User: The target is a 2Fe-2S iron-sulfur cluster binding domain-containing protein from a Chloroflexota bacterium: MPRSFRVQFVKSGKTIDVAENEGILGAGLQAGISLAFDCRKGRCKTCMVRVDGIIDQSDAWLISNEELAEGFALICVGKPRSDLRVHA

The starting binder is a nanobody, numbered sequentially along its chain: QVQLQESGGGLVQAGGSLRLSCAASGRTDSLDNMGWFRQAPGKEREFVAAVLSSFDSTYYADSVKGRFTISRDNAKNTVFLQMNSLKPEDTAVYYCAGTTYGLITPRDASFKYWGKGTQVTVSS

In silico complex, binder last:
């Protein structure tokens, strides 16, 4: 019974439901959305995009405080905590 | 720049209620999301609650869910934290915080603007 949130991928124009325990990148790829990734473990910045909303970044090792303050998040390890707009 | 000013703190008995306010002034059109953090003596500052301007949504730390309510008065650029069923563990300095962009994480690093804090003391 995990809670789900609506996640809009702005550049592709698609919106999908993503469970709170589910990774945003993986859910987007399963829905056929073209998204950039490499390591998928938060150890590179290939999946870094601007995000609006509340996103858990506990596993995002490489993202800096400055990048977070500018609205960037790593979606490969990010999990939703609200409805999101992902600029990808 | 944005200035944030908290008010409404004070001394309250356990089980009581307080309502905190945070007024934003300055270039408030650059302010997107607002929230509250708190810091108890000898502890790190921790996330309490946030309200998103782009969505009609709120987010709460587990320790305050069901007891605290965050709300926003868009006409006055003011955010409120209604704190009910207060416990001695809620004793802390409460800080208002704001973001420049639409992202919130439960870490203070995503917040750019900070108030000076207001003391809340809950006695048993």
């Amino acid at each position: 019974m995990p809670r789900s949130f609506r996640v809009q991928f702005v550049k592709s124009g698609k919106t999908i439901d993503v469970a709170e325990n589910e990774g945003i990148l993986g859910a987007g790829l399963q829905a056929g959305i073209s998204l950039a990734f490499d390591c998928r473990k938060g150890r590179c910045k290939t999946c870094m995009v601007r995000v609006d909303g509340i996103i858990d970044q506990s596993d995002a090792w490489l993202i800096s405080n400055e990048e977070l303050a500018e609205g960037f998040a790593l979606i490969c390890v990010g999990k939703p905590r609200s409805d999101l707009r992902v600029h990808a | 720049q944005v200035q944030l000013q908290e008010s409404g703190g004070g001394l309250v008995q356990a089980g009581g209620s307080l309502r905190l306010s945070c007024a934003a002034s300055g270039r408030t059109d650059s302010l997107d999301n607002m929230g509250w953090f708190r810091q108890a003596p000898g502890k790190e500052r921790e996330f309490v609650a946030a309200v998103l301007s782009s969505f009609d949504s709120t987010y709460y730390a587990d320790s305050v869910k069901g007891r605290f309510t965050i709300s926003r008065d868009n006409a006055k650029n003011t955010v409120f934290l209604q704190m009910n069923s207060l416990k001695p563990e809620d004793t802390a300095v409460y800080y208002c915080a704001g973001t420049t962009y639409g992202l919130i994480t439960p870490r203070d690093a995503s917040f750019k603007y900070w108030g000076k804090g207001t003391q809340v003391t809950v006695s048993s």

What is the site like?

Expert: It includes the target's strand and loop from R50 to Q57, a helical patch with N65 and L68 to E70, the following G71 to A73, and R81 to R85. The starting nanobody has no reliable placement there. All structures and effects described here come from computation rather than experiment.

User: What do G102P and R107S do together in the binder's CDR3?

Expert: Without a settled pose, neither original residue has known contacts. The pair is predicted to be deleterious, so the starting design stays. The mutant is also unplaced, leaving no contacts to explain the result.

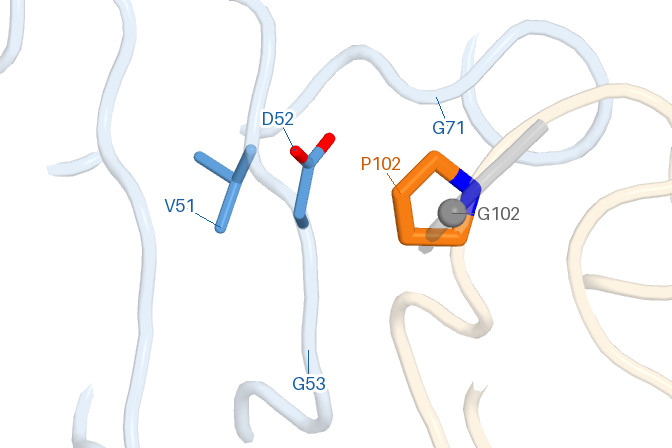
G102P near target V51, D52, G53 and G71, with the old side chain gray, the new one orange and target residues blue. Throughout, dashed lines are the polar contacts of just the one model drawn; the description keeps to bonds found in a majority of the models.

User: And F55Y in CDR2 with K112D in CDR3?

Expert: These residues also have no defined partners. The calculation disfavors the pair, and it is dropped. The pose remains uncertain, and the effects of the added hydroxyl and the reversed charge cannot be separated.

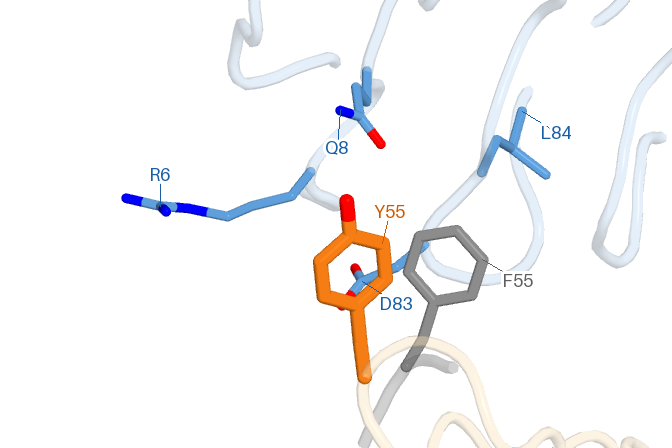
F55Y near target R6, Q8, D83 and L84, with the old binder laid onto the new pose.

User: What about I104V in CDR3?

Expert: Binder I104 has no established contacts either. The mutation is predicted to be beneficial, giving a new best design so far. A clear pose emerges, with V104 making backbone hydrogen bonds to target G53 and I55 and resting against target I54. Valine keeps the branching that suits an extended backbone, and its smaller size may fit more easily.

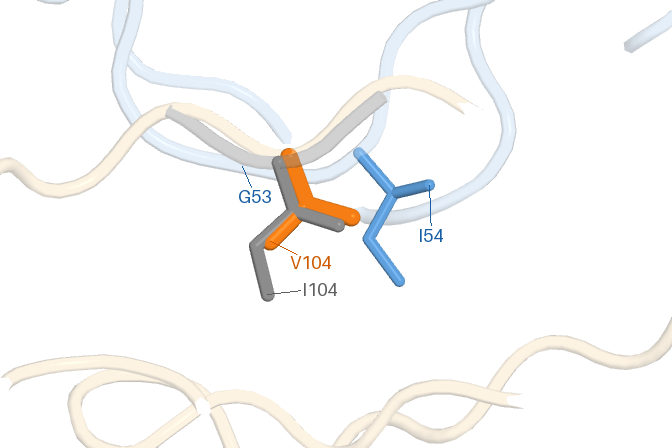
I104V beside target G53 and I54.

User: With V104 in place, how does L103F fare next door?

Expert: Binder L103 nestles among target V51, I55, L68, G71 and A73. Phenylalanine is strongly disfavored by the calculation, so leucine stays. The pose becomes unreliable, perhaps because a rigid ring does not fit this hydrophobic hollow.

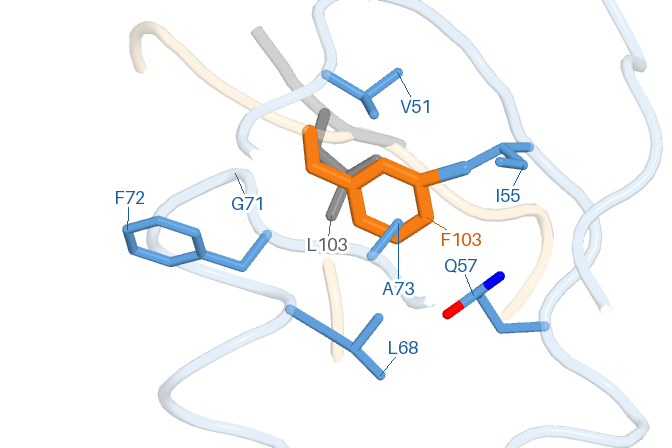
L103F among target V51, I55, L68, G71 and A73.

User: And L103S?

Expert: This replaces the same leucine, in the same hollow. It is predicted to be highly deleterious and is not kept. No clear pose survives, and a small polar side chain would probably leave the hydrophobic surface uncovered.

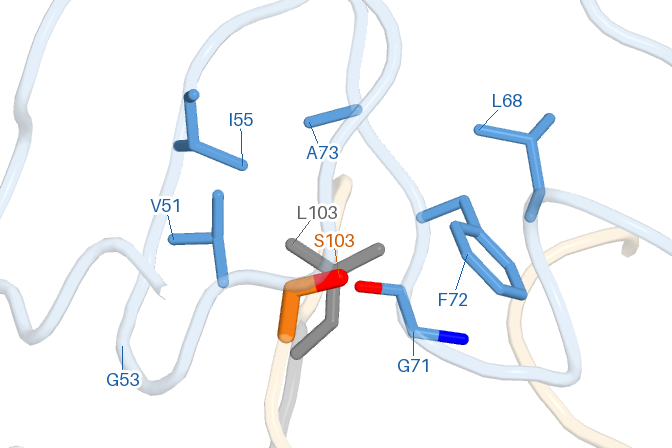
L103S among target V51, I55, L68, G71 and A73.

User: What if L103H comes with V104H?

Expert: Binder L103 fills the hollow, while V104 pairs with the target's backbone and touches its I54. The calculation strongly disfavors the double mutant, which is discarded. It cannot be placed with confidence. Two polar rings plausibly suit these nonpolar contacts poorly, though either could be responsible.

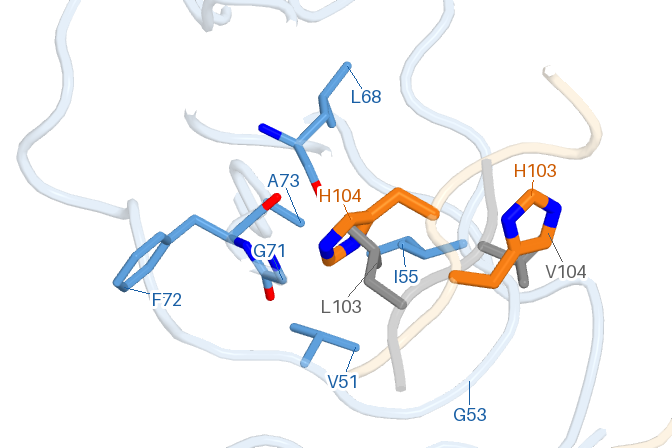
L103H and V104H near target V51, G53, I55 and L68.

User: How about F55L and Y59K in CDR2, with Y101F in CDR3?

Expert: Binder F55 lies against target D52, G53 and D83 to R85, and Y59 against target I54 and R81. Binder Y101 touches target R50, E70 and G71, and hydrogen-bonds to E70. The trio is predicted to be very deleterious, so all three originals remain. The pose is lost. Removing two rings and a hydrogen-bonding hydroxyl may each contribute.

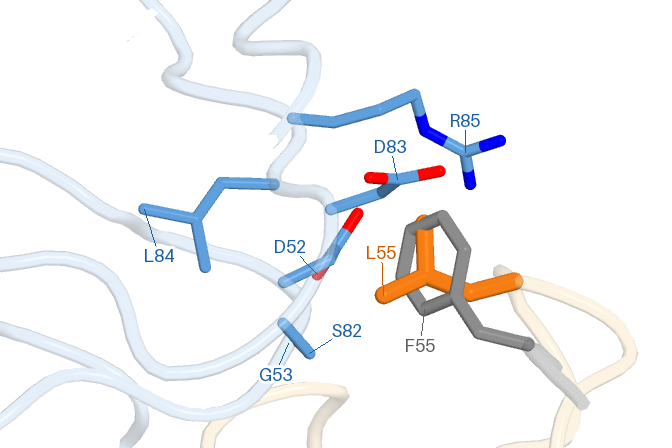
F55L near target D52, G53 and D83 to R85.

User: What does V104Y do alone?

Expert: Binder V104 sits on target I54 and bonds to the backbone on either side. Tyrosine is heavily disfavored by the calculation, and valine stays. The mutant has no dependable pose, suggesting that a large ring is hard to accommodate where the backbones meet.

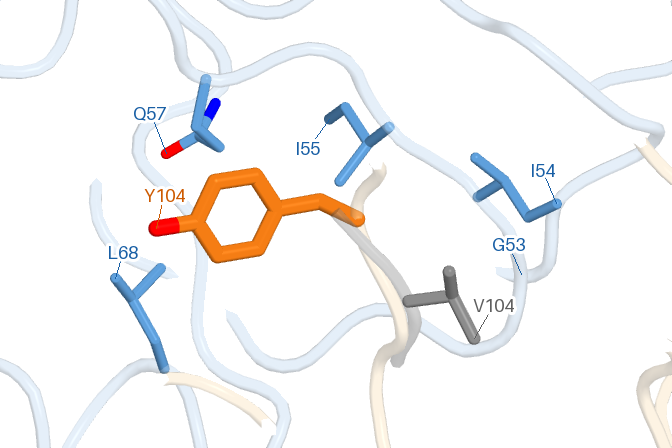
V104Y near target G53, I54, I55, Q57 and L68.

User: And L52A in CDR2 with S110V in CDR3?

Expert: Binder L52 contacts target G53 and I54, and S110 contacts target L68. The pair is predicted to be beneficial and joins V104 in the best design so far. A52 still touches I54, and V110 still touches L68. Binder S54 now meets target D52, and T105 trades packing against target I55 for a hydrogen bond to its backbone, while L103 loses touch with I55 and A73. Less crowding at 52 or a more hydrophobic partner for L68 could explain the gain.

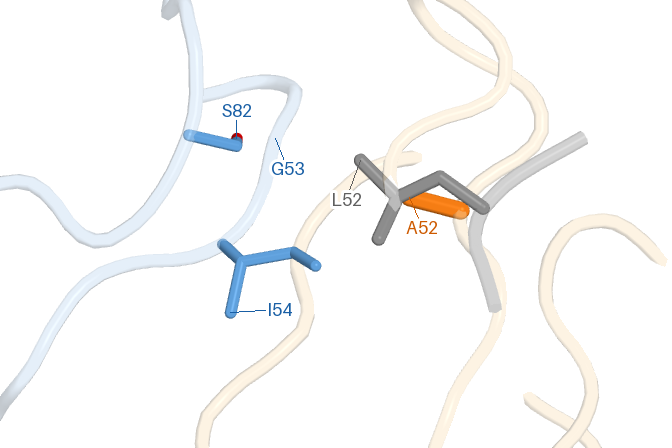
L52A near target G53, I54 and S82.

User: On that design, what happens with L103R?

Expert: Binder L103 now touches target V51, L68 and G71 and shares a backbone hydrogen bond with V51. The calculation strongly disfavors arginine, so leucine is retained. R103 hydrogen-bonds to the backbone of target V51, G53, G71 and F72, but the pose shifts, and binder Y59 and Y101 leave target I54 and R50, respectively. The new bonds apparently do not make up for putting a charge into a hydrophobic hollow.

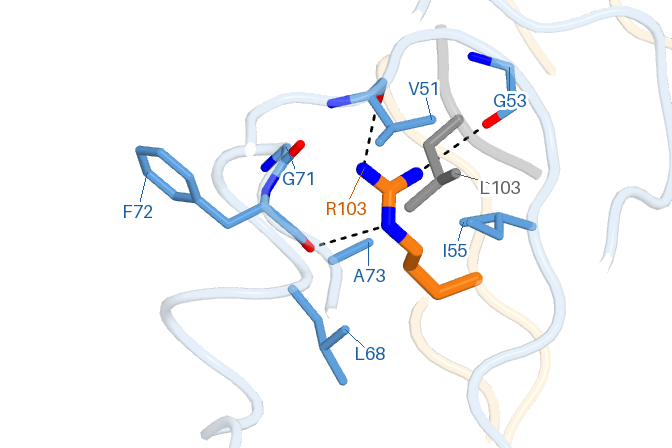
L103R near target V51, G53, G71 and F72, with the old binder laid onto the new pose.

User: What about S54G, Y101F and V104S together?

Expert: Binder S54 touches target D52, Y101 lies against target R50 and E70, and V104 holds the backbone pairing beside target I54. This mutant is predicted to be highly deleterious and is set aside. Its placement is uncertain. Every mutation trims a contacting side chain, which may weaken the fit, but none can be singled out.

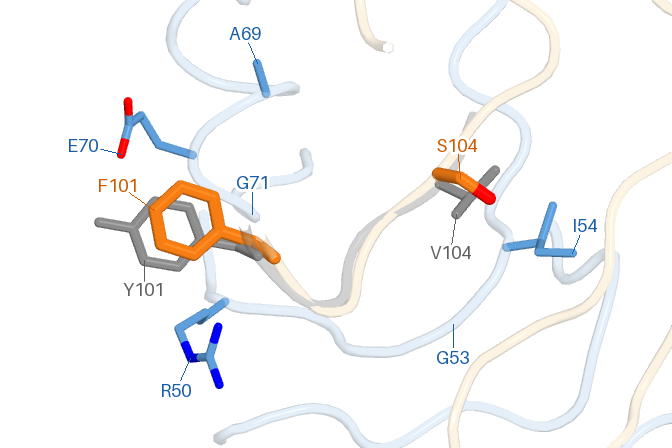
Y101F and V104S near target R50, G53, I54 and E70.

User: How does P106E in CDR3 fare?

Expert: Binder P106 only grazes target I55. The mutation is favored by the calculation and enters the best design so far. E106 lies near target D56, a like charge, so its own contacts do not explain the gain. Binder L103 picks up target F72 and A73, and T105 returns to packing against I55 in place of its hydrogen bond. Removing proline may let the loop settle better.

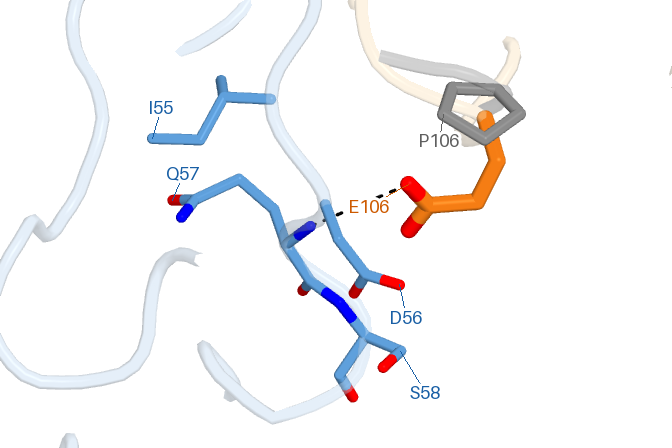
P106E beside target I55, D56, Q57 and S58.

User: And S57P in CDR2?

Expert: Binder S57 makes only light contact with target I54, S82 and D83. Proline is predicted to be strongly deleterious, so serine stays. P57 does pack against I54 and S82, but binder L103 loses its backbone bond to target V51, and Y101 leaves target R50. A stiffer CDR2 may pull CDR3 out of position.

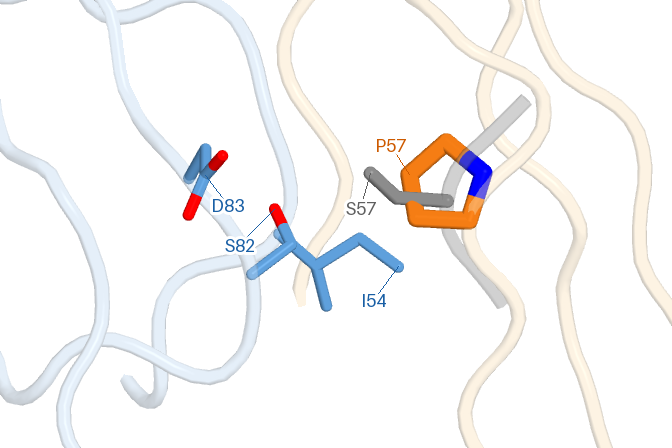
S57P near target I54, S82 and D83.

User: What about V104I with E106P?

Expert: Both restore starting residues, replacing the valine on target I54 and the glutamate near target D56. The calculation disfavors this by a wide margin, so V104 and E106 remain. I104 keeps valine's contacts, and P106 has no consistent partner. Binder L103 loses target F72, and R107 loses packing on target Q57 and a bond to the backbone of A60. The result agrees with the earlier single mutants, and may reflect a subtle change in loop shape.

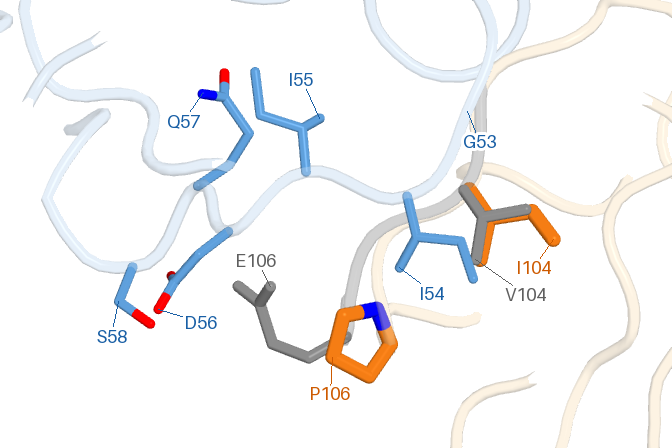
V104I and E106P along target G53 to S58.

User: What do G102H and R107H do?

Expert: Binder G102 shares a backbone hydrogen bond with target G53. R107 bonds to the backbone of target Q57 and A60 and rests on Q57 and L68. The pair is predicted to be very deleterious and is not carried forward. H102 keeps its bond and adds contact with target D52, while H107 loses the bond to A60. Binder L103 loses its backbone bond to target V51, and Y101 moves off R50 and G71 toward A69. Bulk at 102 may displace the loop, though this mutant does not isolate it.

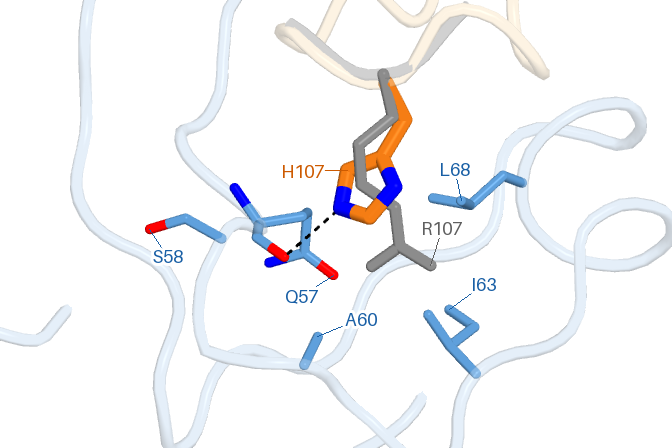
R107H near target Q57, A60 and L68.

User: And S54T, R107S and V110S?

Expert: Binder S54 now just brushes target D52 and R85, R107 has those contacts with target Q57, A60 and L68, and V110 touches L68. The calculation favors the combination, which becomes the best design so far. T54 packs against D52, S107 only skims L68, and S110 keeps contact with L68. Binder L103 regains target I55 but loses F72 and A73, and T105 leaves I55. Threonine's extra methyl may help, though the credit cannot be divided. Arginine's hydrogen bonds appear dispensable.

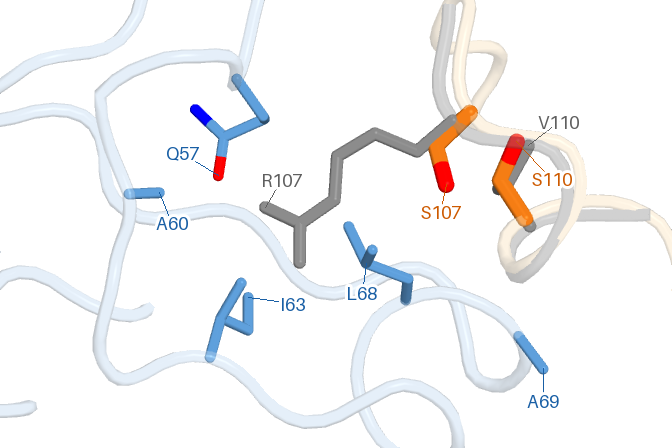
R107S and V110S near target Q57, A60, L68 and A69.

User: From there, what about A52L, S107R and S110A?

Expert: Binder A52 touches target I54, while S107 grazes target L68 and S110 rests against it. The mutant is predicted to be highly deleterious, and none of it is kept. L52 adds target G53, R107 recovers its bonds to target Q57 and A60, and A110 stays on L68. However, binder T54 loses target D52, and F55 loses D83 and L84. Leucine may push CDR2 away, which would fit the earlier gain with L52A, but neither mutant tests position 52 alone.

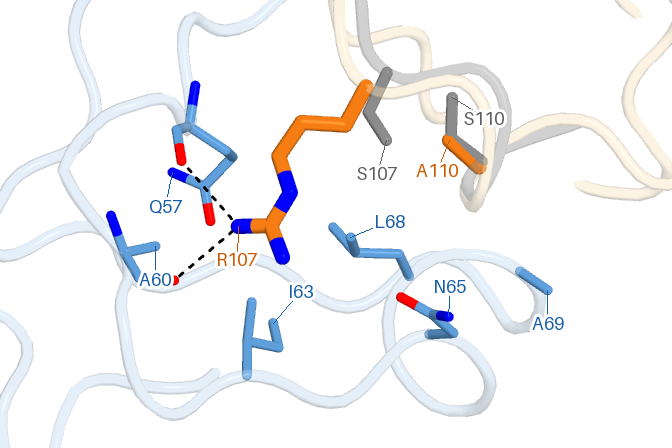
S107R and S110A near target Q57, A60, N65 and L68.

User: What does G102L do?

Expert: Binder G102 contacts target G53 through a backbone hydrogen bond. Leucine is strongly disfavored by the calculation, so glycine stays. L102 keeps that bond and touches target D52, and binder K65 gains a salt bridge with target E20. But binder Y101 loses target R50 and E70, and Y59 loses I54. As with histidine, a side chain here seems to dislodge the neighbors.

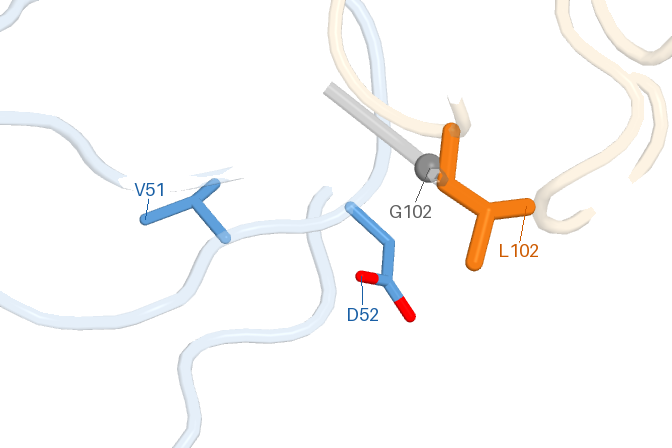
G102L beside target V51 and D52.

User: Which design is best overall, and what does this target want from a binder?

Expert: The best carries L52A, S54T, I104V, P106E and R107S, with serine restored at 110. It has a confidently modelled interface and is predicted to be far better than the start: QVQLQESGGGLVQAGGSLRLSCAASGRTDSLDNMGWFRQAPGKEREFVAAVASTFDSTYYADSVKGRFTISRDNAKNTVFLQMNSLKPEDTAVYYCAGTTYGLVTESDASFKYWGKGTQVTVSS

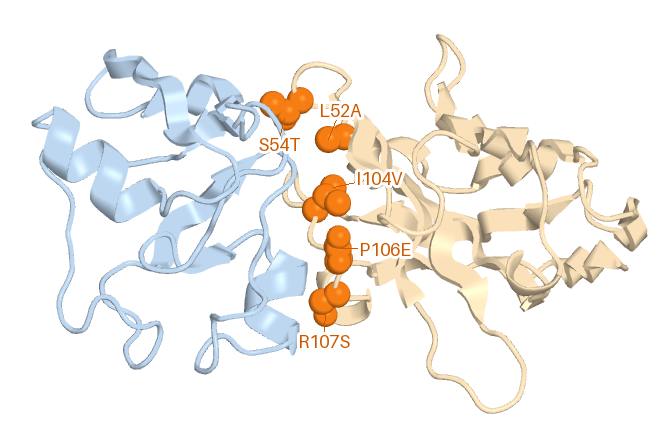
The whole final complex, with the target pale blue, the binder pale orange and side chains that differ from the start as orange spheres.

The predictions favor a CDR3 whose residues 102 to 104 hydrogen-bond, backbone to backbone, with target V51, G53 and I55. That stretch does best with glycine at 102, leucine at 103 in the hollow formed by target V51, I55, L68 and G71, and compact valine at 104 against target I54.

Aromatic residues flank it, with binder Y101 on target R50 and E70, F55 on D83 and L84, and Y59 on I54 and R81, though these were only changed in combinations. The favored design also has small side chains at binder 52, 54, 107 and 110, and glutamate in place of proline at 106. Binder T105 and A109 add contacts with target Q57 and N65.

The calculations argue against bulk at binder 102 or 104, aromatic, polar or charged replacements at 103, and proline at 57. They also suggest avoiding extra contacts that come at the cost of the backbone pairing or the aromatic packing around it.